# Mutating a nanobody against an ArsR family regulator

The target is an ArsR family transcriptional regulator from Bacillales.

Target sequence: MDSSAPKHDVFQAIADPTRRKLLQLLADQELPVTVISGHFPMSRTAVSKHLRILAEAGLVKDRKIGREVRYRLDPDPLLELKRWLAYYDRYWDNKLSMLQHYVESSGDSGRSEGNVGMQEQSDSSEE

Starting nanobody (VHH): DVQLVESGGGLVQPGGSLRLSCAASESISSFSVMAWYRQGPGEQRELVAVIYALGEDNYADSVKGRFTISRDNAKNMVYLLMSNLRPEDTAVYYCNRVGGDPWGQGTQVTVSS

Backbone model:
Amino acid sequence: MDSSAPKHDVFQAIADPTRRKLLQLLADQELPVTVISGHFPMSRTAVSKHLRILAEAGLVKDRKIGREVRYRLDPDPLLELKRWLAYYDRYWDNKLSMLQHYVESSGDSGRSEGNVGMQEQSDSSEE
Amino acid sequence: DVQLVESGGGLVQPGGSLRLSCAASESISSFSVMAWYRQGPGEQRELVAVIYALGEDNYADSVKGRFTISRDNAKNMVYLLMSNLRPEDTAVYYCNRVGGDPWGQGTQVTVSS
Repeated sequence: MDSSAPKHDVFQAIADPTRRKLLQLLADQELPVTVISGHFPMSRTAVSKHLRILAEAGLVKDRKIGREVRYRLDPDPLLELKRWLAYYDRYWDNKLSMLQHYVESSGDSGRSEGNVGMQEQSDSSEE
Repeated sequence: DVQLVESGGGLVQPGGSLRLSCAASESISSFSVMAWYRQGPGEQRELVAVIYALGEDNYADSVKGRFTISRDNAKNMVYLLMSNLRPEDTAVYYCNRVGGDPWGQGTQVTVSS
């Protein structure tokens, strides 16, 4: 009872790039911790700390089989992220609508639109 | 059963370059993580580089800065561009998904003057 640590926020758990890689690694299979740690450029202790953070957020589950500890992805907490993103889906529905409008506008003017200045992305993002 | 065919190996002088290719018999788009490994004479297979479905990569310290892994899911291909090769890079190179069990035959890389 005295160590009822707060459960880790799913958003906080995935903010770290290493933890996002760990989730990808476990997305299609259960793996022993020795295989997992062999694929990261850090100590097994450091990988284990990351896995514990993911486990505290419910994103991975461990089990012991003989002398091995194996991890697998549990996708249930990702539903919170899905719900969060779904609230903002209206923006991308608007983008689809804008794309449709853009295509129709291009046809109207008889000109291909803007292609010369490939001014892209100052995206601050990444997932 | 996914079959993997590695190619592009050969004999090269120190400082040279090679590009390895890995062709999969089935779609690799469902495999979240692909990797290149190598096995030198009398050694265990060791990780060389890892490429994630979302495009991130990791490298073994011994090859960092010299090797580049990439994947093309549309072509079912994984590549390893190797530059500034050294004699200690001599090995049979294999590609696989992480944790995968059927291994290809690999492709031999020999760096020797």

The site comprises target K21, Q24, L25, V35 and H39 in helices, and D28, Q29, L31 and F40 in loops. Numbering is sequential along each chain, not by an antibody scheme, and all mutations are in the nanobody. Structures and changes in binding alike are computed, not measured.

## V33W + L54Y + V98Y

What happens with a new aromatic side chain in each CDR?

Prediction: The modelled interaction gets much weaker than the starting design's. Originally, V33 rests on target L25, L54 on target Q24, and V98 on target L25 and H39. The variant has no reliable pose, so crowding by the rings is only a possible explanation.

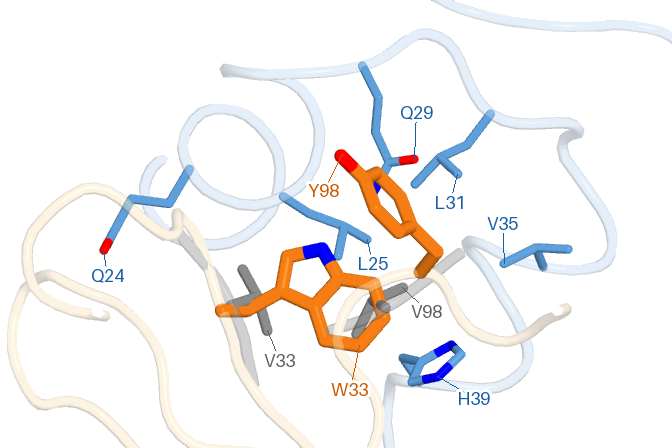
V98Y and V33W overlaid on the earlier pose near target L25 and H39, with old side chains gray, new ones orange and target residues blue. Dashes in these pictures mark polar contacts in a single prediction; the description keeps to bonds found in a majority of the models.

## A53S + L54E

How does a more polar CDR2 fare?

Prediction: This variant is expected to be a much weaker binder. A53 had grazed target Q24, while L54 packed against it and formed a backbone hydrogen bond. Losing leucine's nonpolar surface may matter, but the new contacts are too uncertain to tell.

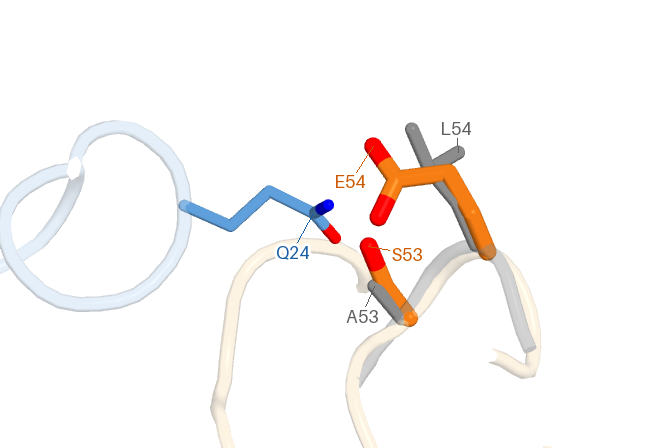
L54E and A53S overlaid on the earlier pose beside target Q24.

## F31I + V33G

What if two CDR1 side chains shrink?

Prediction: The pair is predicted to destabilize the complex greatly, leaving no dependable pose. F31 only brushed target D28, whereas V33 lay against target L25. Glycine offers no side chain for that packing and may also loosen the loop.

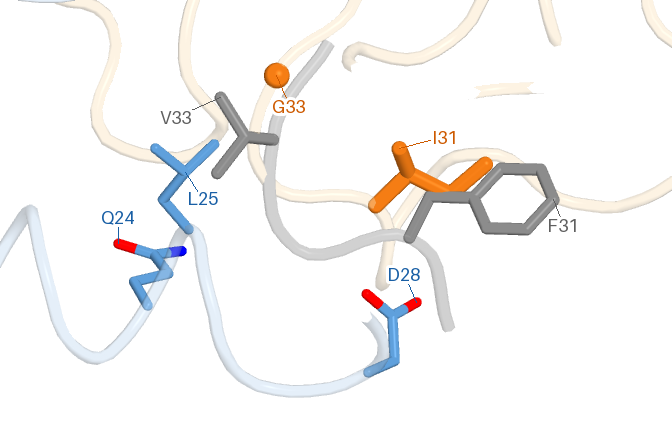
V33G and F31I with target Q24, L25 and D28.

## A53P + L54V

What do proline and valine do in CDR2?

Prediction: The modelled interaction gets stronger, and this variant replaces the starting design as the current lead. P53 grazes target Q24 as alanine did, and V54 keeps the backbone hydrogen bond to it but loses the packing. Binder E56 loses its hydrogen bond to target Q24, while binder N58 gains one to the backbone of target H39. Proline may steady the loop, though its effect is not isolated.

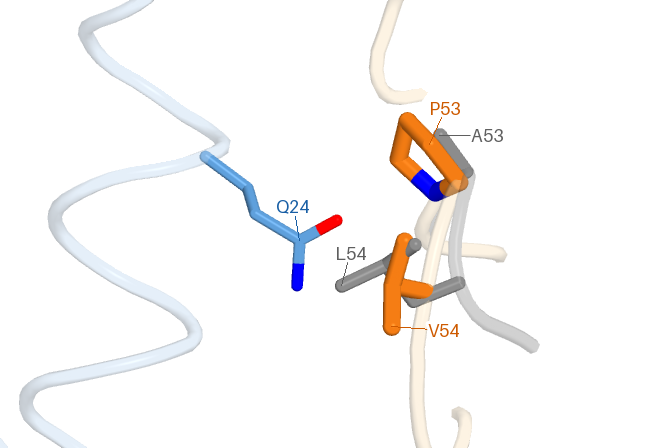
L54V and A53P beside target Q24.

## V33I + P53G

What follows from enlarging position 33 and swapping the proline for glycine?

Prediction: Much weaker binding is expected. In the current lead, V33 sits against target Q24 and L25, with P53 just reaching that glutamine. The variant cannot be placed reliably; extra bulk in CDR1 or a floppier CDR2 could be responsible.

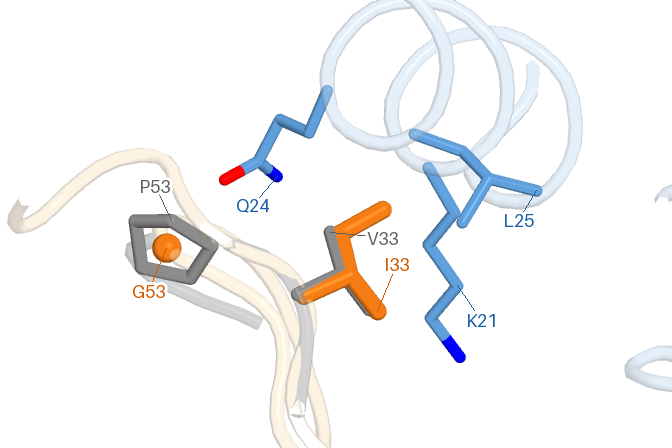
V33I and P53G overlaid on the earlier pose near target K21, Q24 and L25.

## S32V + V98Y

How does valine in CDR1 combine with tyrosine in CDR3?

Prediction: Together they are predicted to destabilize the complex severely. Valine lacks the hydroxyl of S32, and the hydrogen bond to target D28 disappears. Y98 leans on target Q29, giving up valine's backbone hydrogen bond there and its packing against target L25 and H39. Either loss could matter.

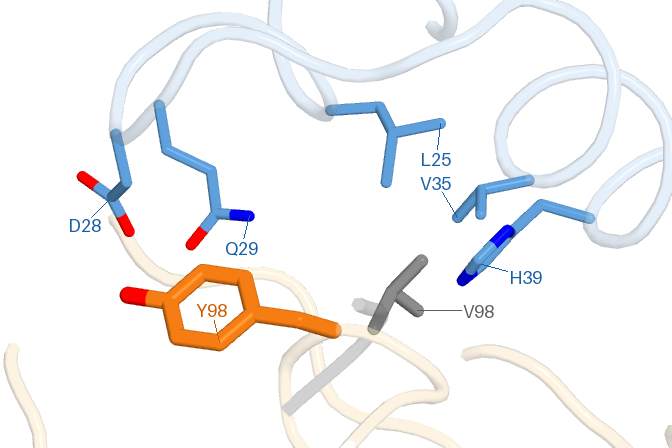
V98Y among target L25, Q29 and H39.

## Y52D + P53R

What if CDR2 takes two opposite charges?

Prediction: The modelled interaction becomes far weaker, with no trustworthy pose. Y52 had lain against target K21 and Q24, and P53 had skimmed the latter. Aspartate probably cannot replace the broad ring, and arginine removes proline's backbone constraint.

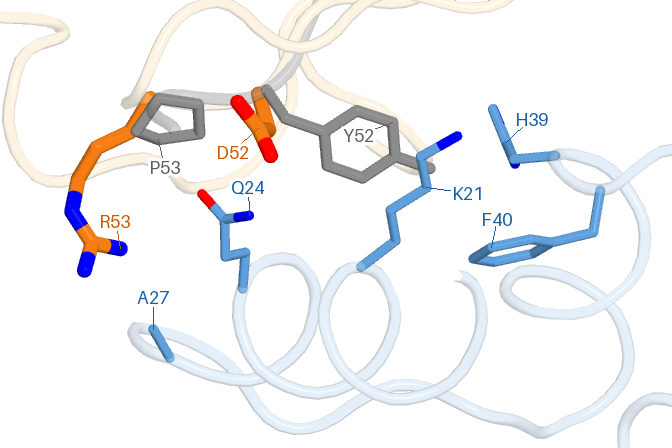
Y52D and P53R overlaid on the earlier pose near target K21, Q24 and H39.

## S32G + Y52T

How do smaller residues fare in CDR1 and CDR2?

Prediction: A far weaker binder is expected. Glycine removes the serine that hydrogen-bonded to target D28, and threonine has less reach than the tyrosine spanning target K21 and Q24. These are plausible costs, although the variant's placement is unresolved.

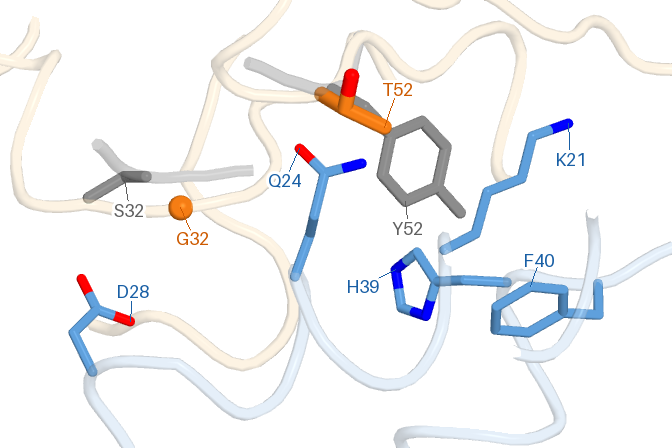
Y52T and S32G overlaid on the earlier pose near target K21, Q24 and D28.

## F31V + V50I + N58R

What comes of two nonpolar swaps and an arginine in CDR2?

Prediction: Modelled binding is essentially unchanged, so the current lead stays. V31 packs against target D28, where F31 had no steady contact, and I50 meets target H39 as valine did. R58 trades hydrogen bonds with target K21 and the H39 backbone for packing against target F40 and P41. Gains and losses may cancel.

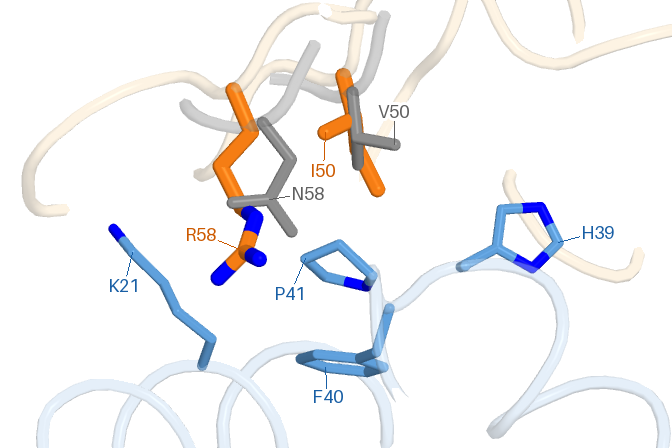
N58R and V50I with target K21, H39, F40 and P41.

## S32E + N58Q

What if two hydrogen-bonding side chains grow longer?

Prediction: The modelled interaction weakens sharply, and no clear pose emerges. S32 had bonded to target D28, and N58 to target K21 and the H39 backbone. Glutamate may repel the aspartate, while glutamine may overshoot asparagine's partners.

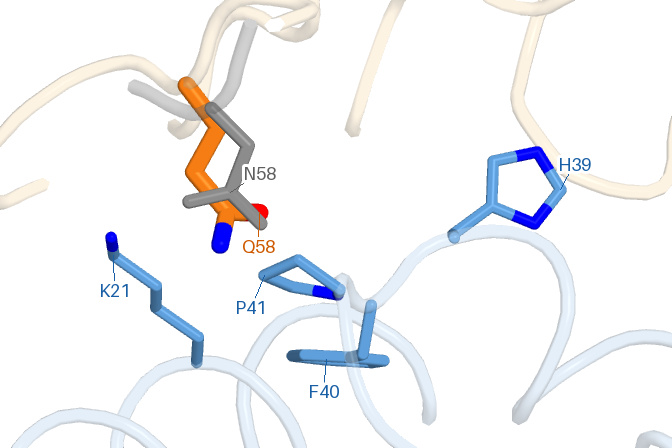
N58Q near target K21 and H39.

## V54L + E56D + N58D

What happens when CDR2 regains leucine and takes two aspartates?

Prediction: These mutations are predicted to stabilize the complex, and all three enter the current lead. L54 packs against target Q24 again. D56 rests on target K21, which E56 hardly reached, and D58 forms a salt bridge with that lysine in place of asparagine's hydrogen bonds. Target H39 gains a hydrogen bond from binder Y52 but loses its contacts with framework Y37 and L47. Pairing the lysine's positive charge plausibly helps, though no single mutation can be credited.

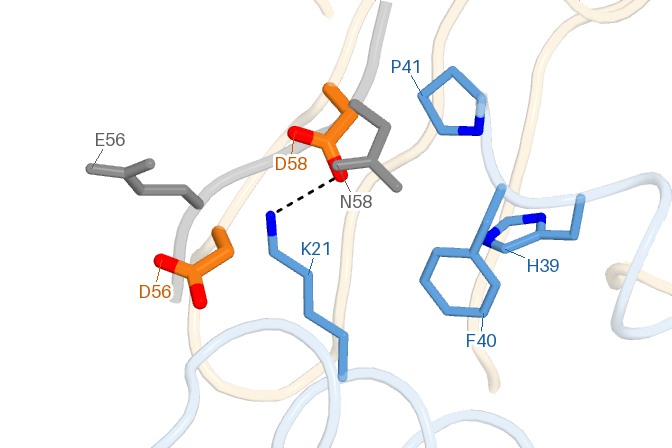
N58D and E56D near target K21 and H39.

## S32E + V98Y

How does this lead respond to glutamate in CDR1 and tyrosine in CDR3?

Prediction: The variant is expected to bind much more weakly. The mutations replace the serine bonded to target D28 and the valine nestled against target L25 and H39. Without a credible pose, charge repulsion and crowding remain inferences.

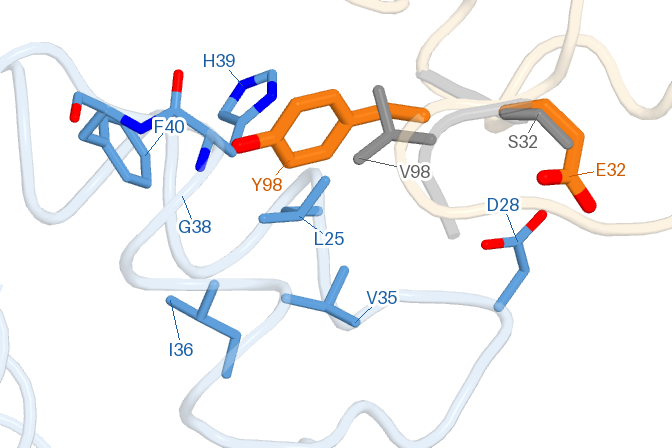
V98Y and S32E overlaid on the earlier pose near target L25, D28 and H39.

## L54D + V98Y + G99L

What does another CDR2 aspartate do alongside a bulkier CDR3?

Prediction: The combination is predicted to destabilize the complex greatly. D54 hydrogen-bonds to target Q24 without leucine's packing. Y98 adds a hydrogen bond to target H39 but leaves target L25, while L99 packs against target L25, L31, V35 and H39. Binder V50 loses target H39, and the salt bridge to target K21 passes from binder D58 to D56. The added CDR3 contacts may come at the expense of fit elsewhere.

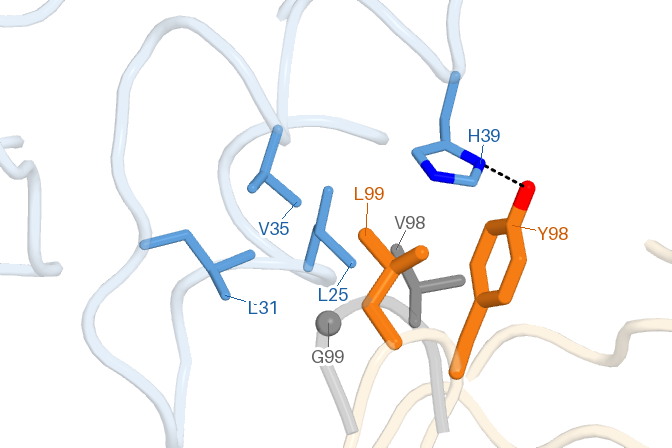
V98Y and G99L among target L25, L31, V35 and H39.

## D58W + R97L + V98Q

What if two charged positions turn nonpolar and a CDR3 valine turns polar?

Prediction: The modelled interaction gets far weaker, and the pose is uncertain. Tryptophan and leucine cannot reproduce the salt bridges from D58 to target K21 and from R97 to target D28. Glutamine may also suit target L25 less well than valine.

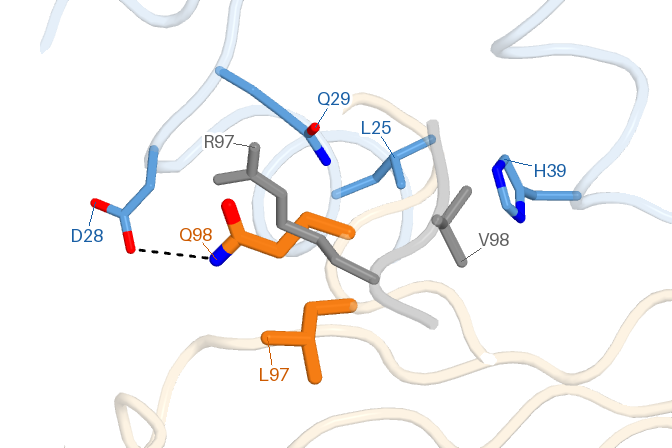
V98Q and R97L with target L25, D28, Q29 and H39.

## P53K + R97N

What if CDR2 gains a positive charge and CDR3 gives one up?

Prediction: This is expected to be a much weaker binder. P53 packs against target Q24 in the current lead, but K53 scarcely reaches it. N97 loses arginine's salt bridge to target D28 and only skims target Q29. A new backbone hydrogen bond between binder S32 and target D28 apparently does not compensate.

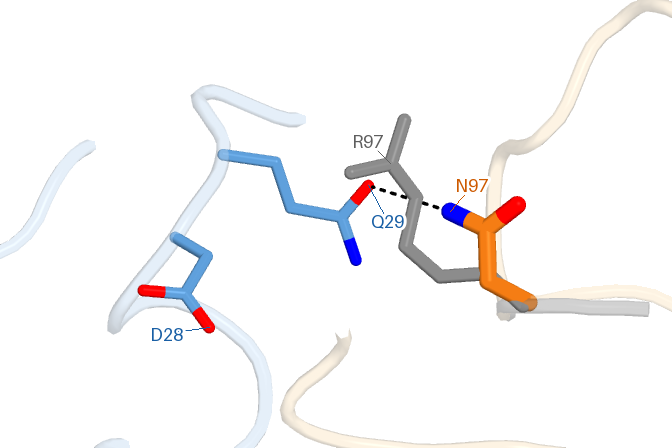
R97N beside target D28 and Q29.

## D58N + G99L

How does restoring asparagine in CDR2 combine with leucine in CDR3?

Prediction: A large destabilization of the complex is predicted. N58 exchanges the salt bridge for hydrogen bonds to target K21 and the H39 backbone, and binder Y37 replaces Y52 in bonding to that histidine. L99 packs against target L31 and V35, which glycine only brushed. The lost charge or lost glycine flexibility may outweigh that packing.

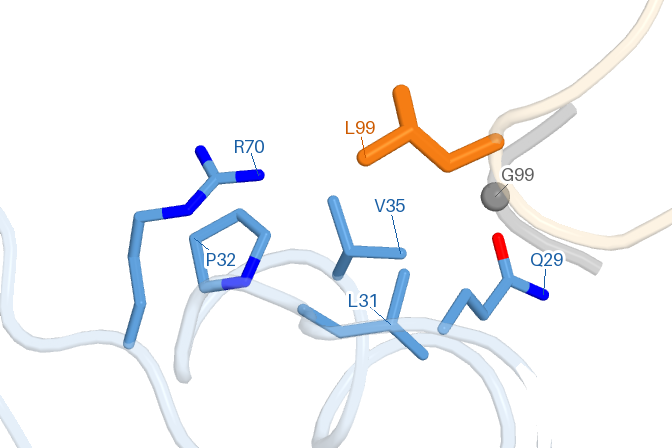
G99L near target Q29, L31 and V35.

## V50L + D58T + V98I

What do two slightly larger nonpolar residues and a CDR2 threonine bring?

Prediction: The modelled interaction gets weaker. L50 and I98 keep the valines' contacts, and target H39 regains framework Y37 and L47 while losing its hydrogen bond to binder Y52. T58 hardly reaches target K21, making the missing salt bridge a likely contributor.

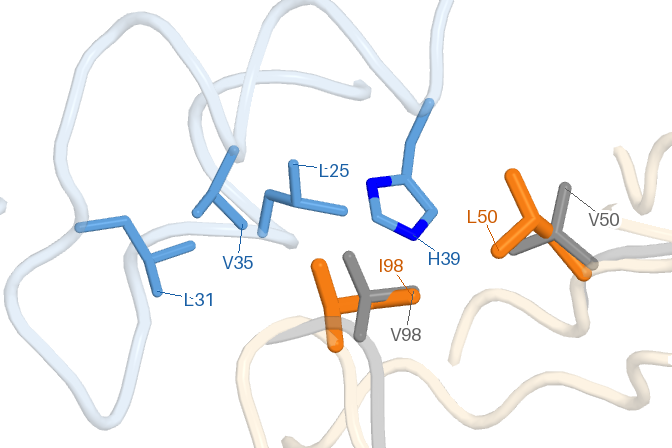
V98I and V50L near target L25 and H39.

## F31R + V50T

What about arginine in CDR1 with threonine in CDR2?

Prediction: The variant is expected to be a stronger binder and becomes the current lead. Like phenylalanine, R31 only grazes target D28, and it also brushes target Q24. T50 keeps valine's packing against target H39, which framework L47 rejoins. These small shifts do not clearly explain the gain.

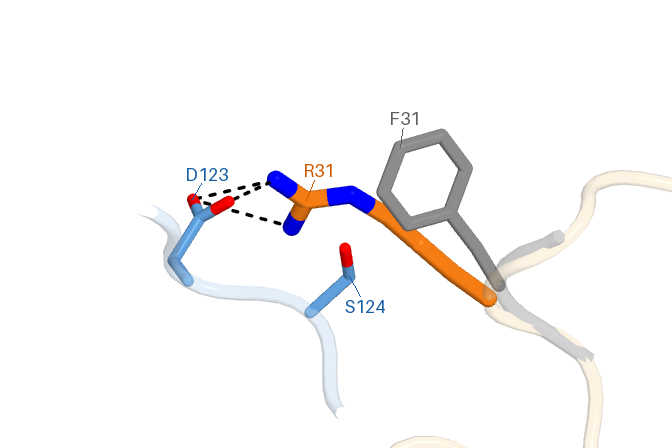
F31R with target D123 and S124.

## What does this target want from a binder?

The best design carries F31R + V50T + A53P + E56D + N58D and is predicted to bind far more strongly than the start, with a confidently modelled interface.

Final sequence: DVQLVESGGGLVQPGGSLRLSCAASESISSRSVMAWYRQGPGEQRELVATIYPLGDDDYADSVKGRFTISRDNAKNMVYLLMSNLRPEDTAVYYCNRVGGDPWGQGTQVTVSS

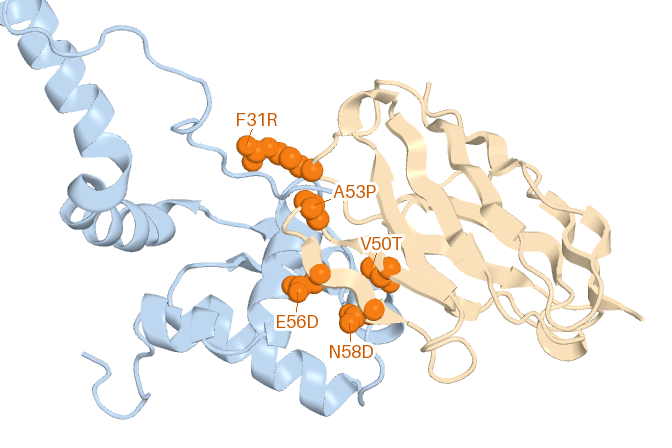
The final complex, with the target pale blue, the binder pale orange and side chains that differ from the start as orange spheres.

The predictions favor complementary charges: binder D58 for target K21, with D56 alongside, and binder R97 for target D28, supported by a hydrogen bond from the small S32. They favor compact valines at binder positions 33 and 98 against target L25, the latter also making a backbone hydrogen bond to target Q29. In CDR2, aromatic Y52, rigid P53 and nonpolar L54 surround target Q24, while target H39 is held by binder L47, T50, Y52 and V98.

Binder positions 31 and 50 appear more tolerant. The predictions disfavor variants that replace S32, V33, Y52 or R97, put an acid at 54, or carry V98Y or G99L. Because mutations always come in combination here, each preference for a single position is an inference.